Scientist: The site centres on an isoleucine in a helix of the target, the large ribosomal subunit protein eL13 from a Candidatus Bathyarchaeota archaeon. The binder is a nanobody, numbered sequentially along its chain.

Target: MSIKAVVYRGRRKRFGKGFSVGELKAAGLSVREALALKIPVDVRRRTSHEENIRVLREYIAIVSRKEGLKEPAPSIGSGGSD

Starting binder: QVQLVESGGGLVQAGDSLRLSCAASGLISSITNMGWFRQAPGREREFVASISVSGGSSYGTDSVKGRFAISRDNAKNTMYLQMNSLKPEDTAVYYCAALRRLSSGGYKLYWGQGTQVTVSS

The predicted pose of the binder on its target:
């Protein structure tokens, strides 16, 4: 699962435009924090899928610095100098 | 496609050390971060440690600080987790993860199949 939100049409899943606000909140992110981490956001989506929330939590953990996300930079340290 | 192959797991006694390896292959030039997660029976998979590919910056969860160290050999595209002073509570399947920046935008998180670490008292 890439760092893209999935949405469902019947039994098929597809990549959507971005994560919903509800999914961000469940992962402990504001919209502002998500944008700073280059996470795509779709403010119009109202669905919330557990697989999207799990992907967000794992992404946050692998890019996070000590003690979580206090004031995220526009790019996480791993991305800024590459 | 990125392929991740873990090795180095096993059965050890409390207080022992182990070193896990994760070799990355495939579309590795766009990997930005690598890390280790672990999952004990009946628990959610939890973050252990991560390292940036370019900057050498690394971070580990509080429960492993002072005991585990993460490193990477960029020439071999291999990440290591040195686990010292192992405790029964460290018993889990350890997963390697790699974060790749996509040319289409966004990121993809790749997973290895996991390696079992069992620490007996």
């Amino acid at each position: 699962m890439s760092i893209k939100a999935v949405v469902y049409r019947g039994r098929r899943k597809r990549f959507g435009k971005g994560f919903s606000v509800g999914e961000l909140k469940a992962a402990g992110l504001s919209v502002r924090e998500a944008l700073a981490l280059k996470i795509p956001v779709d403010v119009r989506r109202r669905t919330s899928h557990e697989e999207n929330i799990r992907v967000l939590r794992e992404y946050i953990a692998i890019v996070s610095r000590k003690e979580g996300l206090k004031e995220p930079a526009p790019s996480i340290g791993s991305g800024g100098s590459d | 496609q990125v392929q991740l192959v873990e090795s180095g797991g096993g059965l050890v006694q409390a207080g022992d050390s182990l070193r896990l390896s994760c070799a990355a292959s495939g579309l590795i030039s766009s990997i930005t971060n690598m890390g280790w997660f672990r999952q004990a029976p009946g628990r959610e998979r939890e973050f252990v440690a991560s390292i940036s590919v370019s900057g050498g910056s690394s971070y580990g969860t509080d429960s492993v600080k002072g005991r585990f160290a993460i490193s990477r050999d960029n020439a071999k595209n291999t990440m290591y987790l040195q686990m010292n002073s192992l405790k029964p509570e460290d018993t889990a399947v350890y997963y390697c993860a790699a974060l790749r920046r996509l040319s289409s935008g966004g990121y993809k998180l790749y997973w290895g199949q996991g390696t079992q670490v069992t620490v007996s008292s």

How do they meet?

Colleague: Every structure and binding outcome here is a computed prediction, not a measurement. That isoleucine, Ile62, lies against the binder's Phe37, Ser50 and Leu109. Binder Arg45 forms a salt bridge with target Glu58, while Leu99 and Tyr107 in CDR3 rest against target Tyr59.

Scientist: Would you expect K108V with L109Y to loosen this binder's hold on the target?

Colleague: Yes, the predicted hold loosens. In CDR3, Lys108 touches target Ser2 and Leu109 touches Ile62, but the candidate has no reliable placement. Tyrosine may crowd the helix, though either substitution could be responsible.

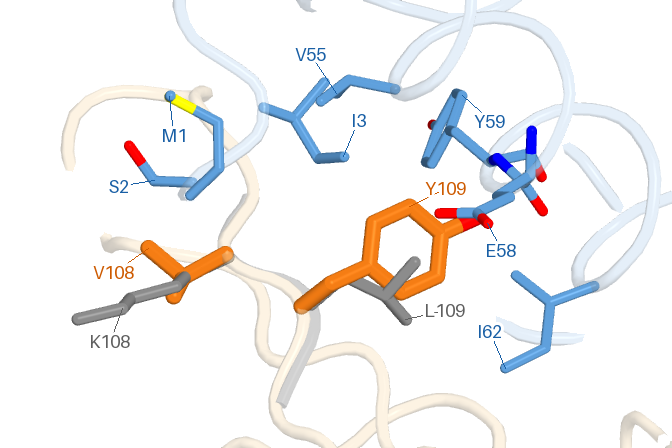
K108V and L109Y overlaid on the earlier pose near target Ser2 and Ile62, with old side chains gray, new ones orange and target residues blue. The close-ups each come from a single predicted structure, whose polar contacts are dashed; only those that persist from model to model count as bonds in the text.

Scientist: How would N33F change the interaction?

Colleague: It is predicted to weaken it. Asn33, in CDR1, only grazes target Ile62 and Val63, and with phenylalanine the docking becomes uncertain. A large ring may not fit this spot, despite its hydrophobic neighbours.

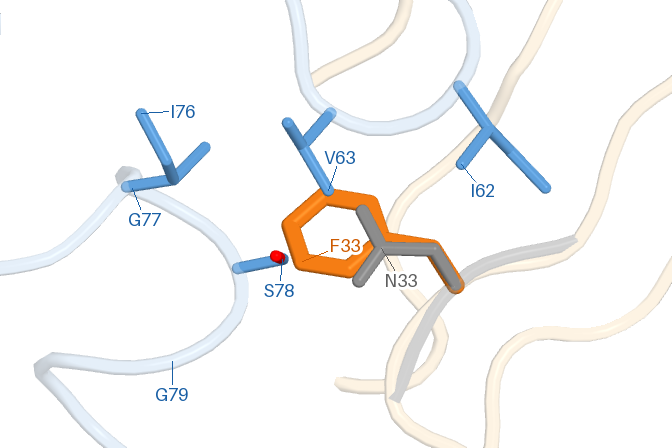
N33F overlaid on the earlier pose near target Ile62 and Val63.

Scientist: So if I introduce Y59W, does predicted binding go down?

Colleague: No, it goes up. The binder's Tyr59, in CDR2, rests against target Arg65. Tryptophan keeps that contact, extends to Val63 and Ser64, and hydrogen-bonds to the backbone of Ala61 and Ser64. Its broad ring and NH donor seem suited to a helix end, where carbonyls are exposed. The binder repositions, and Asn33 gains a hydrogen bond to the Ile62 backbone. This becomes the current lead.

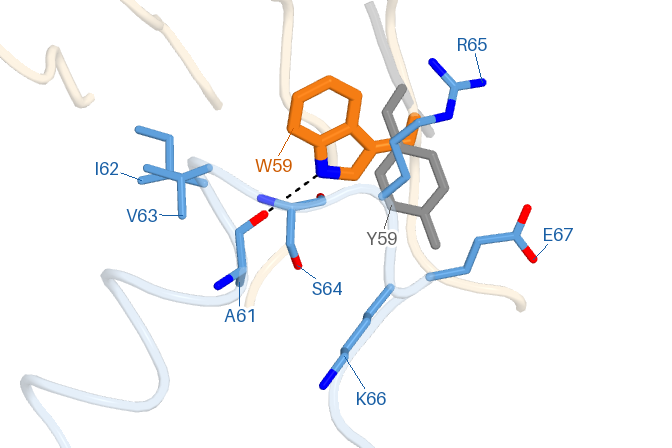
Y59W beside target Ala61, Val63, Ser64 and Arg65.

Scientist: If M34V, L102N and Y107A were made, would binding suffer?

Colleague: No, predicted binding would actually improve. Ala107 gives up the tyrosine's contacts with target Lys38 and Tyr59, but keeps the backbone hydrogen bond to Ile3 and now nestles against that residue. Position 34 still skims Ile62, and 102 makes no lasting contact. In the adjusted pose, binder Arg101 hydrogen-bonds to target Tyr59. A smaller residue at 107 may let CDR3 settle closer, but the credit is shared, and all three carry forward.

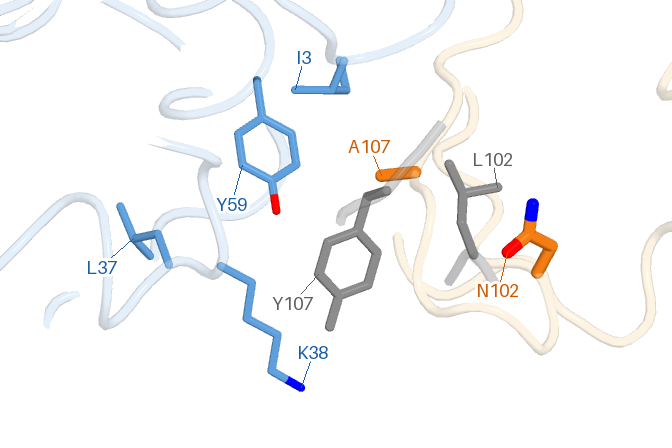
Y107A and L102N with target Ile3, Lys38 and Tyr59.

Scientist: Would you expect L99K to loosen the hold?

Colleague: Yes, the modelled hold loosens sharply. Leu99 lies against target Tyr59, and with lysine no convincing complex emerges. Burying a long, charged side chain among hydrophobic residues is probably costly.

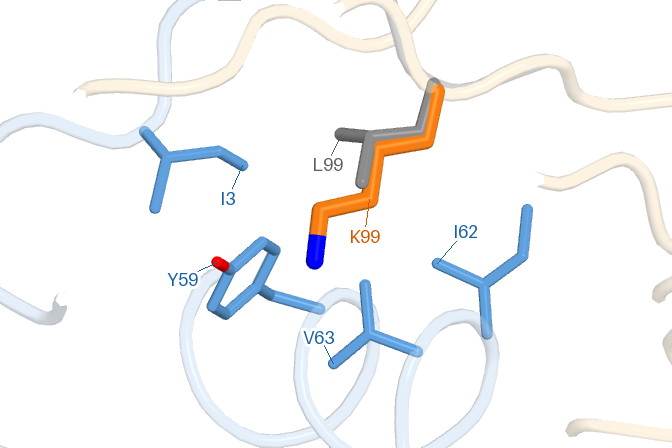
L99K overlaid on the earlier pose near target Tyr59, Ile62 and Val63.

Scientist: How would L109E change the interaction?

Colleague: It is predicted to weaken it greatly. Leu109 touches target Ile62 and pairs its backbone with Met1, whereas the glutamate candidate finds no dependable pose. A carboxylate likely suits neither Ile62 nor the nearby acidic Glu58.

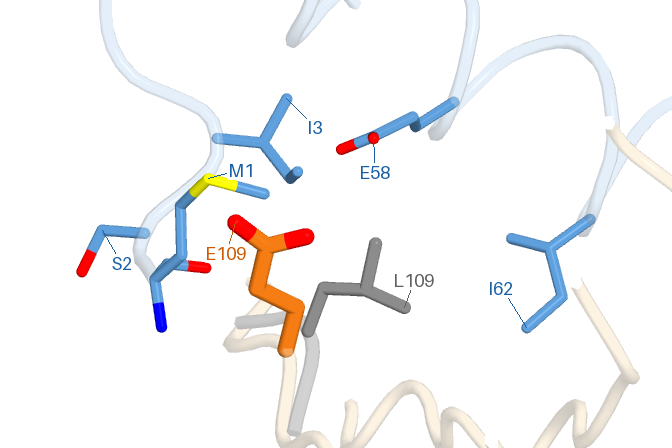
L109E overlaid on the earlier pose near target Met1, Glu58 and Ile62.

Scientist: If I introduce V34E, S58W and R101V, does binding go down?

Colleague: Yes, it drops in the prediction. Val101 cannot make the arginine's hydrogen bond to target Tyr59. Glu34 still only brushes Ile62, and Trp58, like the serine, finds no lasting partner. The binder moves, parting Phe37 from target Ala61 and the Ala107 side chain from Ile3. The lost bond may matter, as may a charge at 34, which normally faces the nanobody's core.

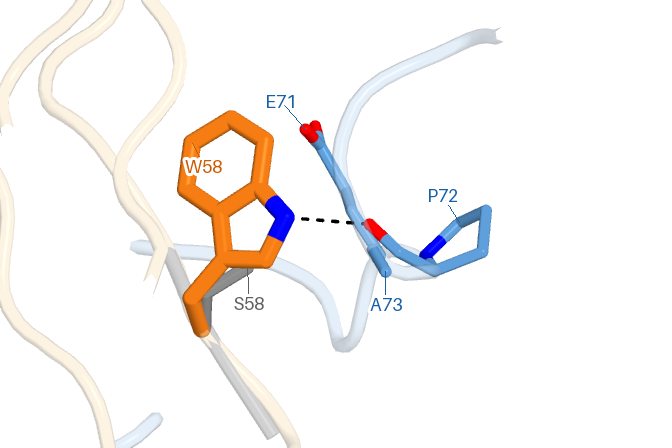
S58W near target Glu71, Pro72 and Ala73, with the old binder overlaid on the new pose.

Scientist: If S50V, S57D and W59N were made in CDR2, would binding suffer?

Colleague: Yes, predicted binding would suffer. Val50 still touches target Ile62 but lacks the hydroxyl that bonds to its backbone. Asn59 trades the tryptophan's grip on Ala61 through Arg65 for a hydrogen bond to the Pro74 backbone. Position 57 stays unengaged, and CDR3 loses packing against Met1 and Ile3 as the binder shifts. Releasing the helix end is a plausible cause.

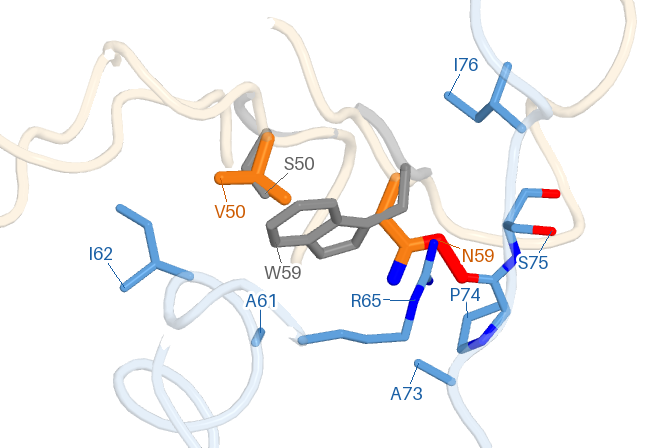
W59N and S50V near target Ile62, Arg65 and Pro74, with the old binder overlaid on the new pose.

Scientist: Would you expect S50H, S57L and L109I to loosen the hold?

Colleague: Yes, the predicted hold is far looser. Ser50 and Leu109 both meet target Ile62 in the current lead, while Ser57 sits idle. The candidate cannot be placed with confidence. A bulky histidine and a differently branched isoleucine may together spoil the fit around Ile62.

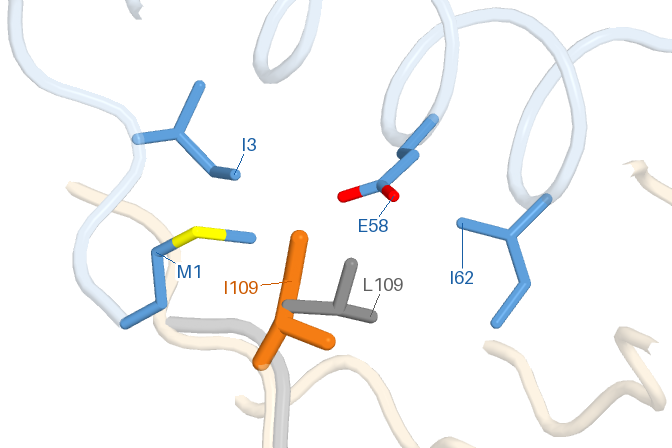
L109I overlaid on the earlier pose near target Met1, Ile3 and Ile62.

Scientist: How would S58R, R101N and L109I change the interaction?

Colleague: They are predicted to weaken it. Ile109 touches target Tyr59 instead of Ile62 and loses the backbone bond to Met1. Asn101 drops the hydrogen bond to Tyr59, and Arg58 adds no contact. The altered pose also sheds packing against target Ser2, Ile3 and Ala61. Shape may matter at 109 as well as hydrophobicity, though its effect isn't isolated.

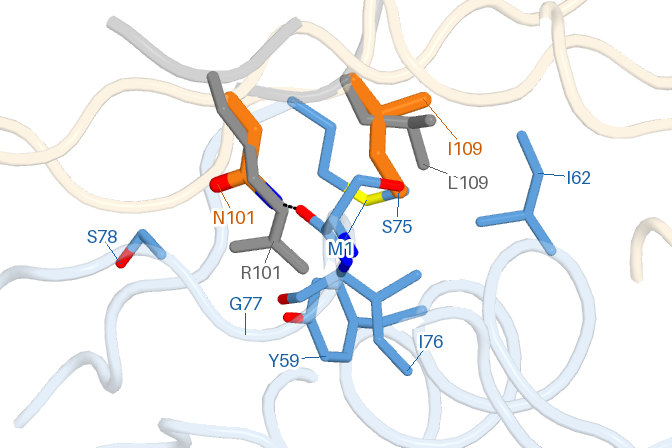
L109I and R101N near target Met1, Tyr59 and Ile62, with the old binder overlaid on the new pose.

Scientist: If I introduce A97L and A98F, does binding go down?

Colleague: Yes, computed binding drops. Both alanines, at the base of CDR3, graze target Ile62. Leu97 presses against it, while Phe98 loses touch. The binder shifts so that Asn33 meets Ile62 and Leu109 meets Ile3, but Phe37 and Leu109 leave Ile62. The added bulk seems to displace existing contacts.

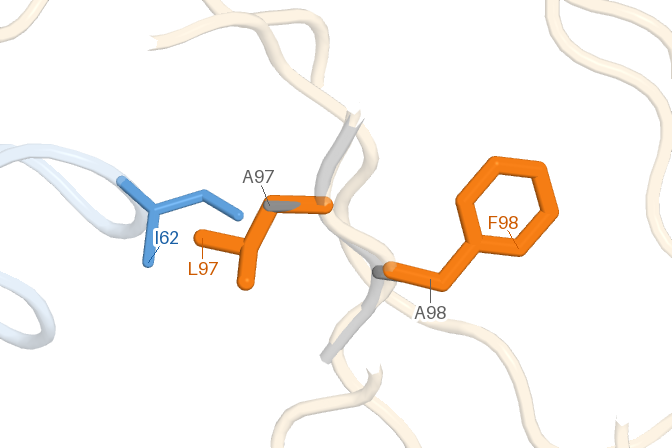
A97L and A98F near target Ile62, with the old binder overlaid on the new pose.

Scientist: If L99T and L109N were made, would binding suffer?

Colleague: Yes, predicted binding would suffer badly. These leucines cover target Tyr59 and Ile62 respectively, and without them this candidate has no trustworthy pose. Polar side chains may be poorly satisfied against that hydrophobic face.

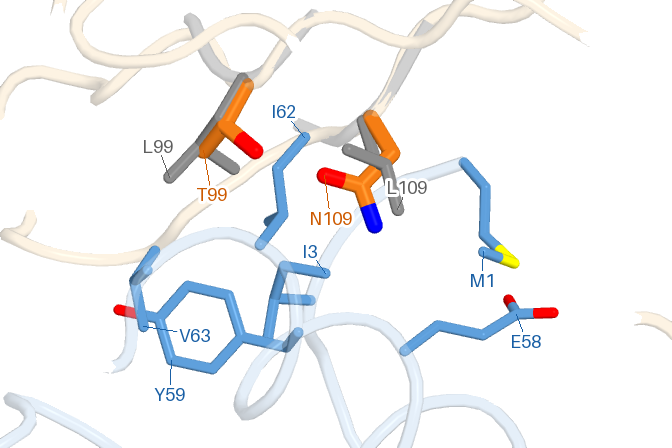
L99T and L109N overlaid on the earlier pose near target Tyr59 and Ile62.

Scientist: Would you expect S50V with S57G to loosen the hold?

Colleague: Yes, it loosens in the model. Valine again touches target Ile62 without the serine's hydrogen bond, and position 57 remains out of contact. As the binder moves, Trp59 loses its bond to Ala61 and its packing against Val63 and Ser64. Ser50 may help align CDR2, although glycine could also make the loop floppier.

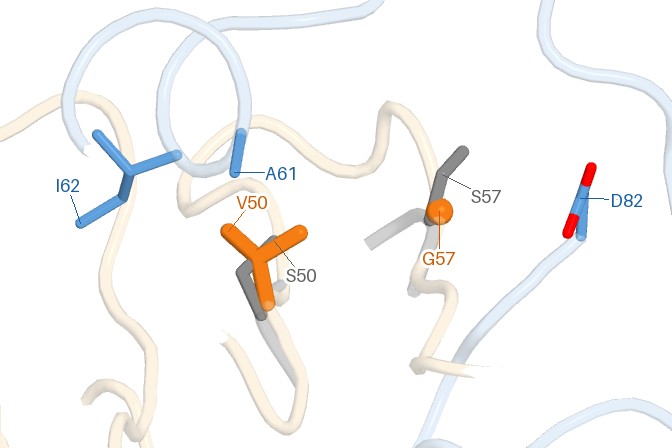
S50V and S57G near target Ala61 and Ile62, with the old binder overlaid on the new pose.

Scientist: How would I28T with L99G change the interaction?

Colleague: They are predicted to strengthen it greatly. Position 28, in CDR1, makes no lasting contact either way. Gly99 gives up the leucine's contact with target Tyr59 and merely skims Ile62 and Val63, but the interface rearranges. The backbone of binder Arg100 bonds to target Tyr59, Arg101 switches its bond from Tyr59 to the Val63 backbone, and Asn33 settles against Ile62 as Leu109 leaves it. Glycine may give the loop room and flexibility that lysine and threonine cannot, though I28T could contribute. Both join the current lead.

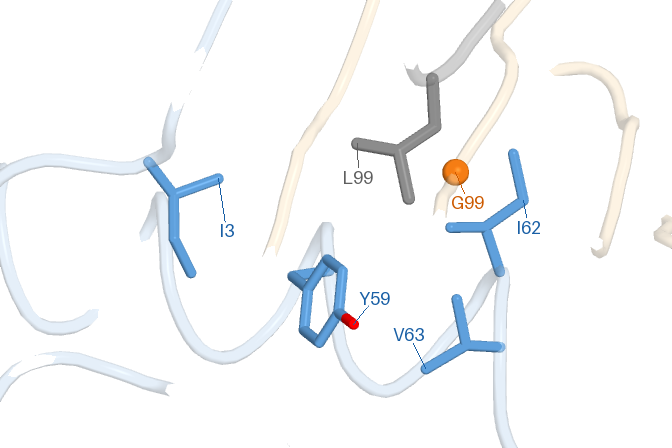
L99G with target Tyr59, Ile62 and Val63.

Scientist: If I introduce Y110W, does binding go down?

Colleague: No, predicted binding holds about steady. Either ring only brushes target Met1, so the larger one has little to add. The current lead stays.

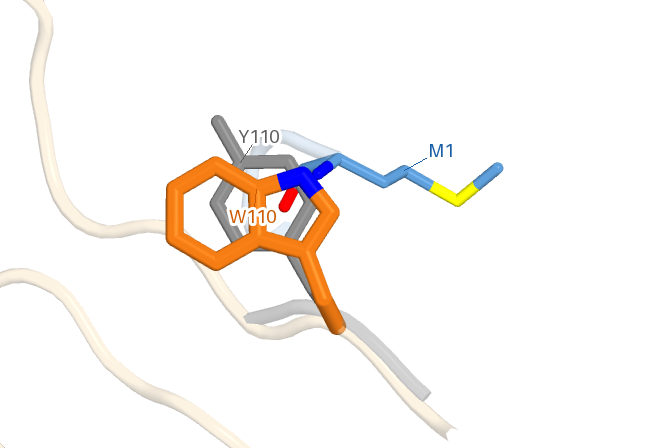
Y110W beside target Met1.

Scientist: If R100Q were made, would binding suffer?

Colleague: No, it is expected to stay about the same. Position 100 bonds to target Tyr59 through its backbone, which glutamine does equally well. The current lead is unchanged.

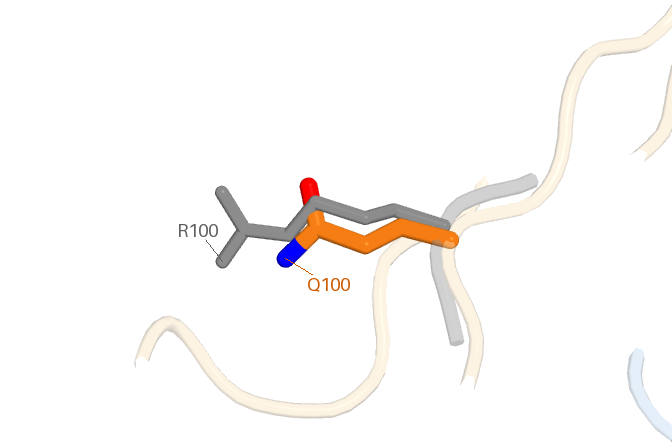
R100Q, with no target residue close enough to be drawn.

Scientist: Would you expect V34L, R100Q and Y110W together to loosen the hold?

Colleague: No, the predicted hold tightens, and all three carry forward. Leu34 still grazes target Ile62, Gln100 keeps the backbone bond to Tyr59, and Trp110 grazes Met1, while Leu109 loses a contact with Ile3. The contacts don't explain the gain. Since R100Q and Y110W are each neutral alone, it may come from leucine filling the nanobody's core, or from the combination.

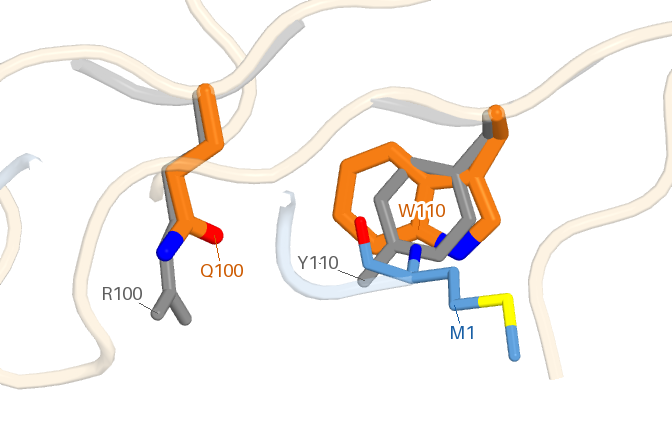
R100Q and Y110W with target Met1.

Scientist: How would W59E, S103Y and A107F change the interaction?

Colleague: They are predicted to weaken it severely. Trp59 covers the helix end, Ser103 brushes target Lys38, and Ala107 tucks against Ile3, Ile39 and Tyr59, with backbone bonds to Ile3 and Lys38. The candidate has no credible pose. Glutamate cannot replace the tryptophan's ring or donor, and phenylalanine may overfill the space at 107, but their effects can't be separated.

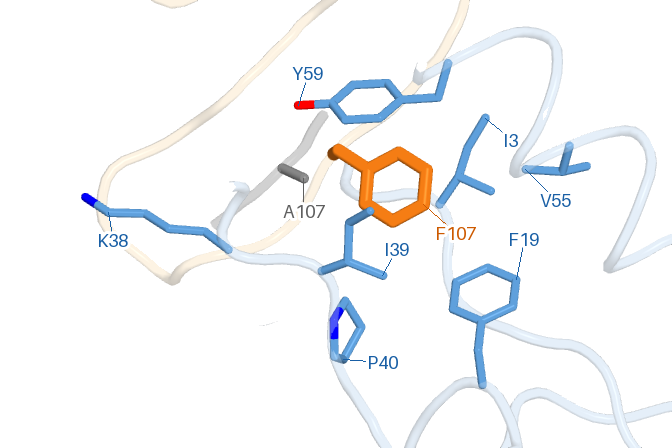
A107F among target Ile3, Lys38, Ile39 and Tyr59.

Scientist: If I introduce I51S, does binding go down?

Colleague: No, it holds roughly steady in the prediction. Ile51, in CDR2, only skims target Gly80. Serine loses that touch, and Trp59 loses contact with Val63, apparently at little cost. The current lead stays.

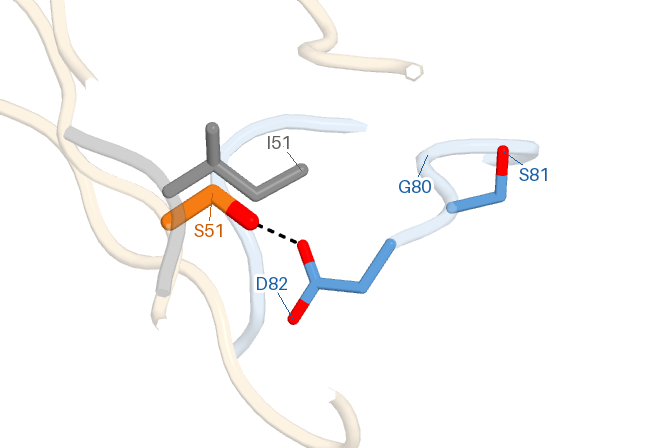
I51S near target Gly80, Ser81 and Asp82.

Scientist: Which design comes out best overall?

Colleague: The one carrying I28T, M34L, Y59W, L99G, R100Q, L102N, Y107A and Y110W. It is predicted to bind far better than the starting binder, with a confidently modelled interface.

Final binder: QVQLVESGGGLVQAGDSLRLSCAASGLTSSITNLGWFRQAPGREREFVASISVSGGSSWGTDSVKGRFAISRDNAKNTMYLQMNSLKPEDTAVYYCAAGQRNSSGGAKLWWGQGTQVTVSS

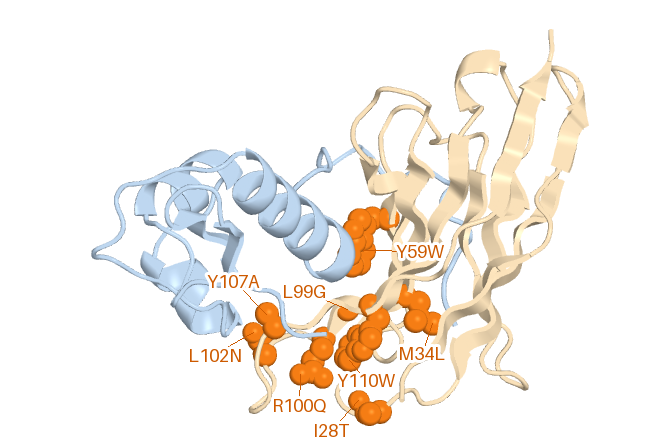
The whole final complex, with the target pale blue, the binder pale orange and side chains that differ from the start as orange spheres.

Scientist: So what does this target want from a binder?

Colleague: The predictions favor enclosing the target helix from Glu58 to Arg65. The framework supplies aromatic packing through Phe37, Phe47 and Trp111, plus the Arg45 salt bridge to Glu58. Small polar residues, Asn33 and Ser50, hydrogen-bond to the Ile62 backbone, and Trp59 covers the helix end while bonding to Ala61.

In CDR3, they favor glycine at 99 and alanine at 107, although each arrives alongside other substitutions. Arg101 reaches the target's Val63 backbone, leucine at 109 rests against target Tyr59, and the backbone at 107 and 109 pairs with target Met1, Ile3 and Lys38. Positions 51, 100 and 110 tolerate the changes tried.

The predictions disfavor a bulky ring at 33 and charge at 99 or 109. With less certainty, because the substitutions come in groups, they also argue against enlarging 50, 97, 98 or 107, and against giving up Trp59, Arg101 or Leu109.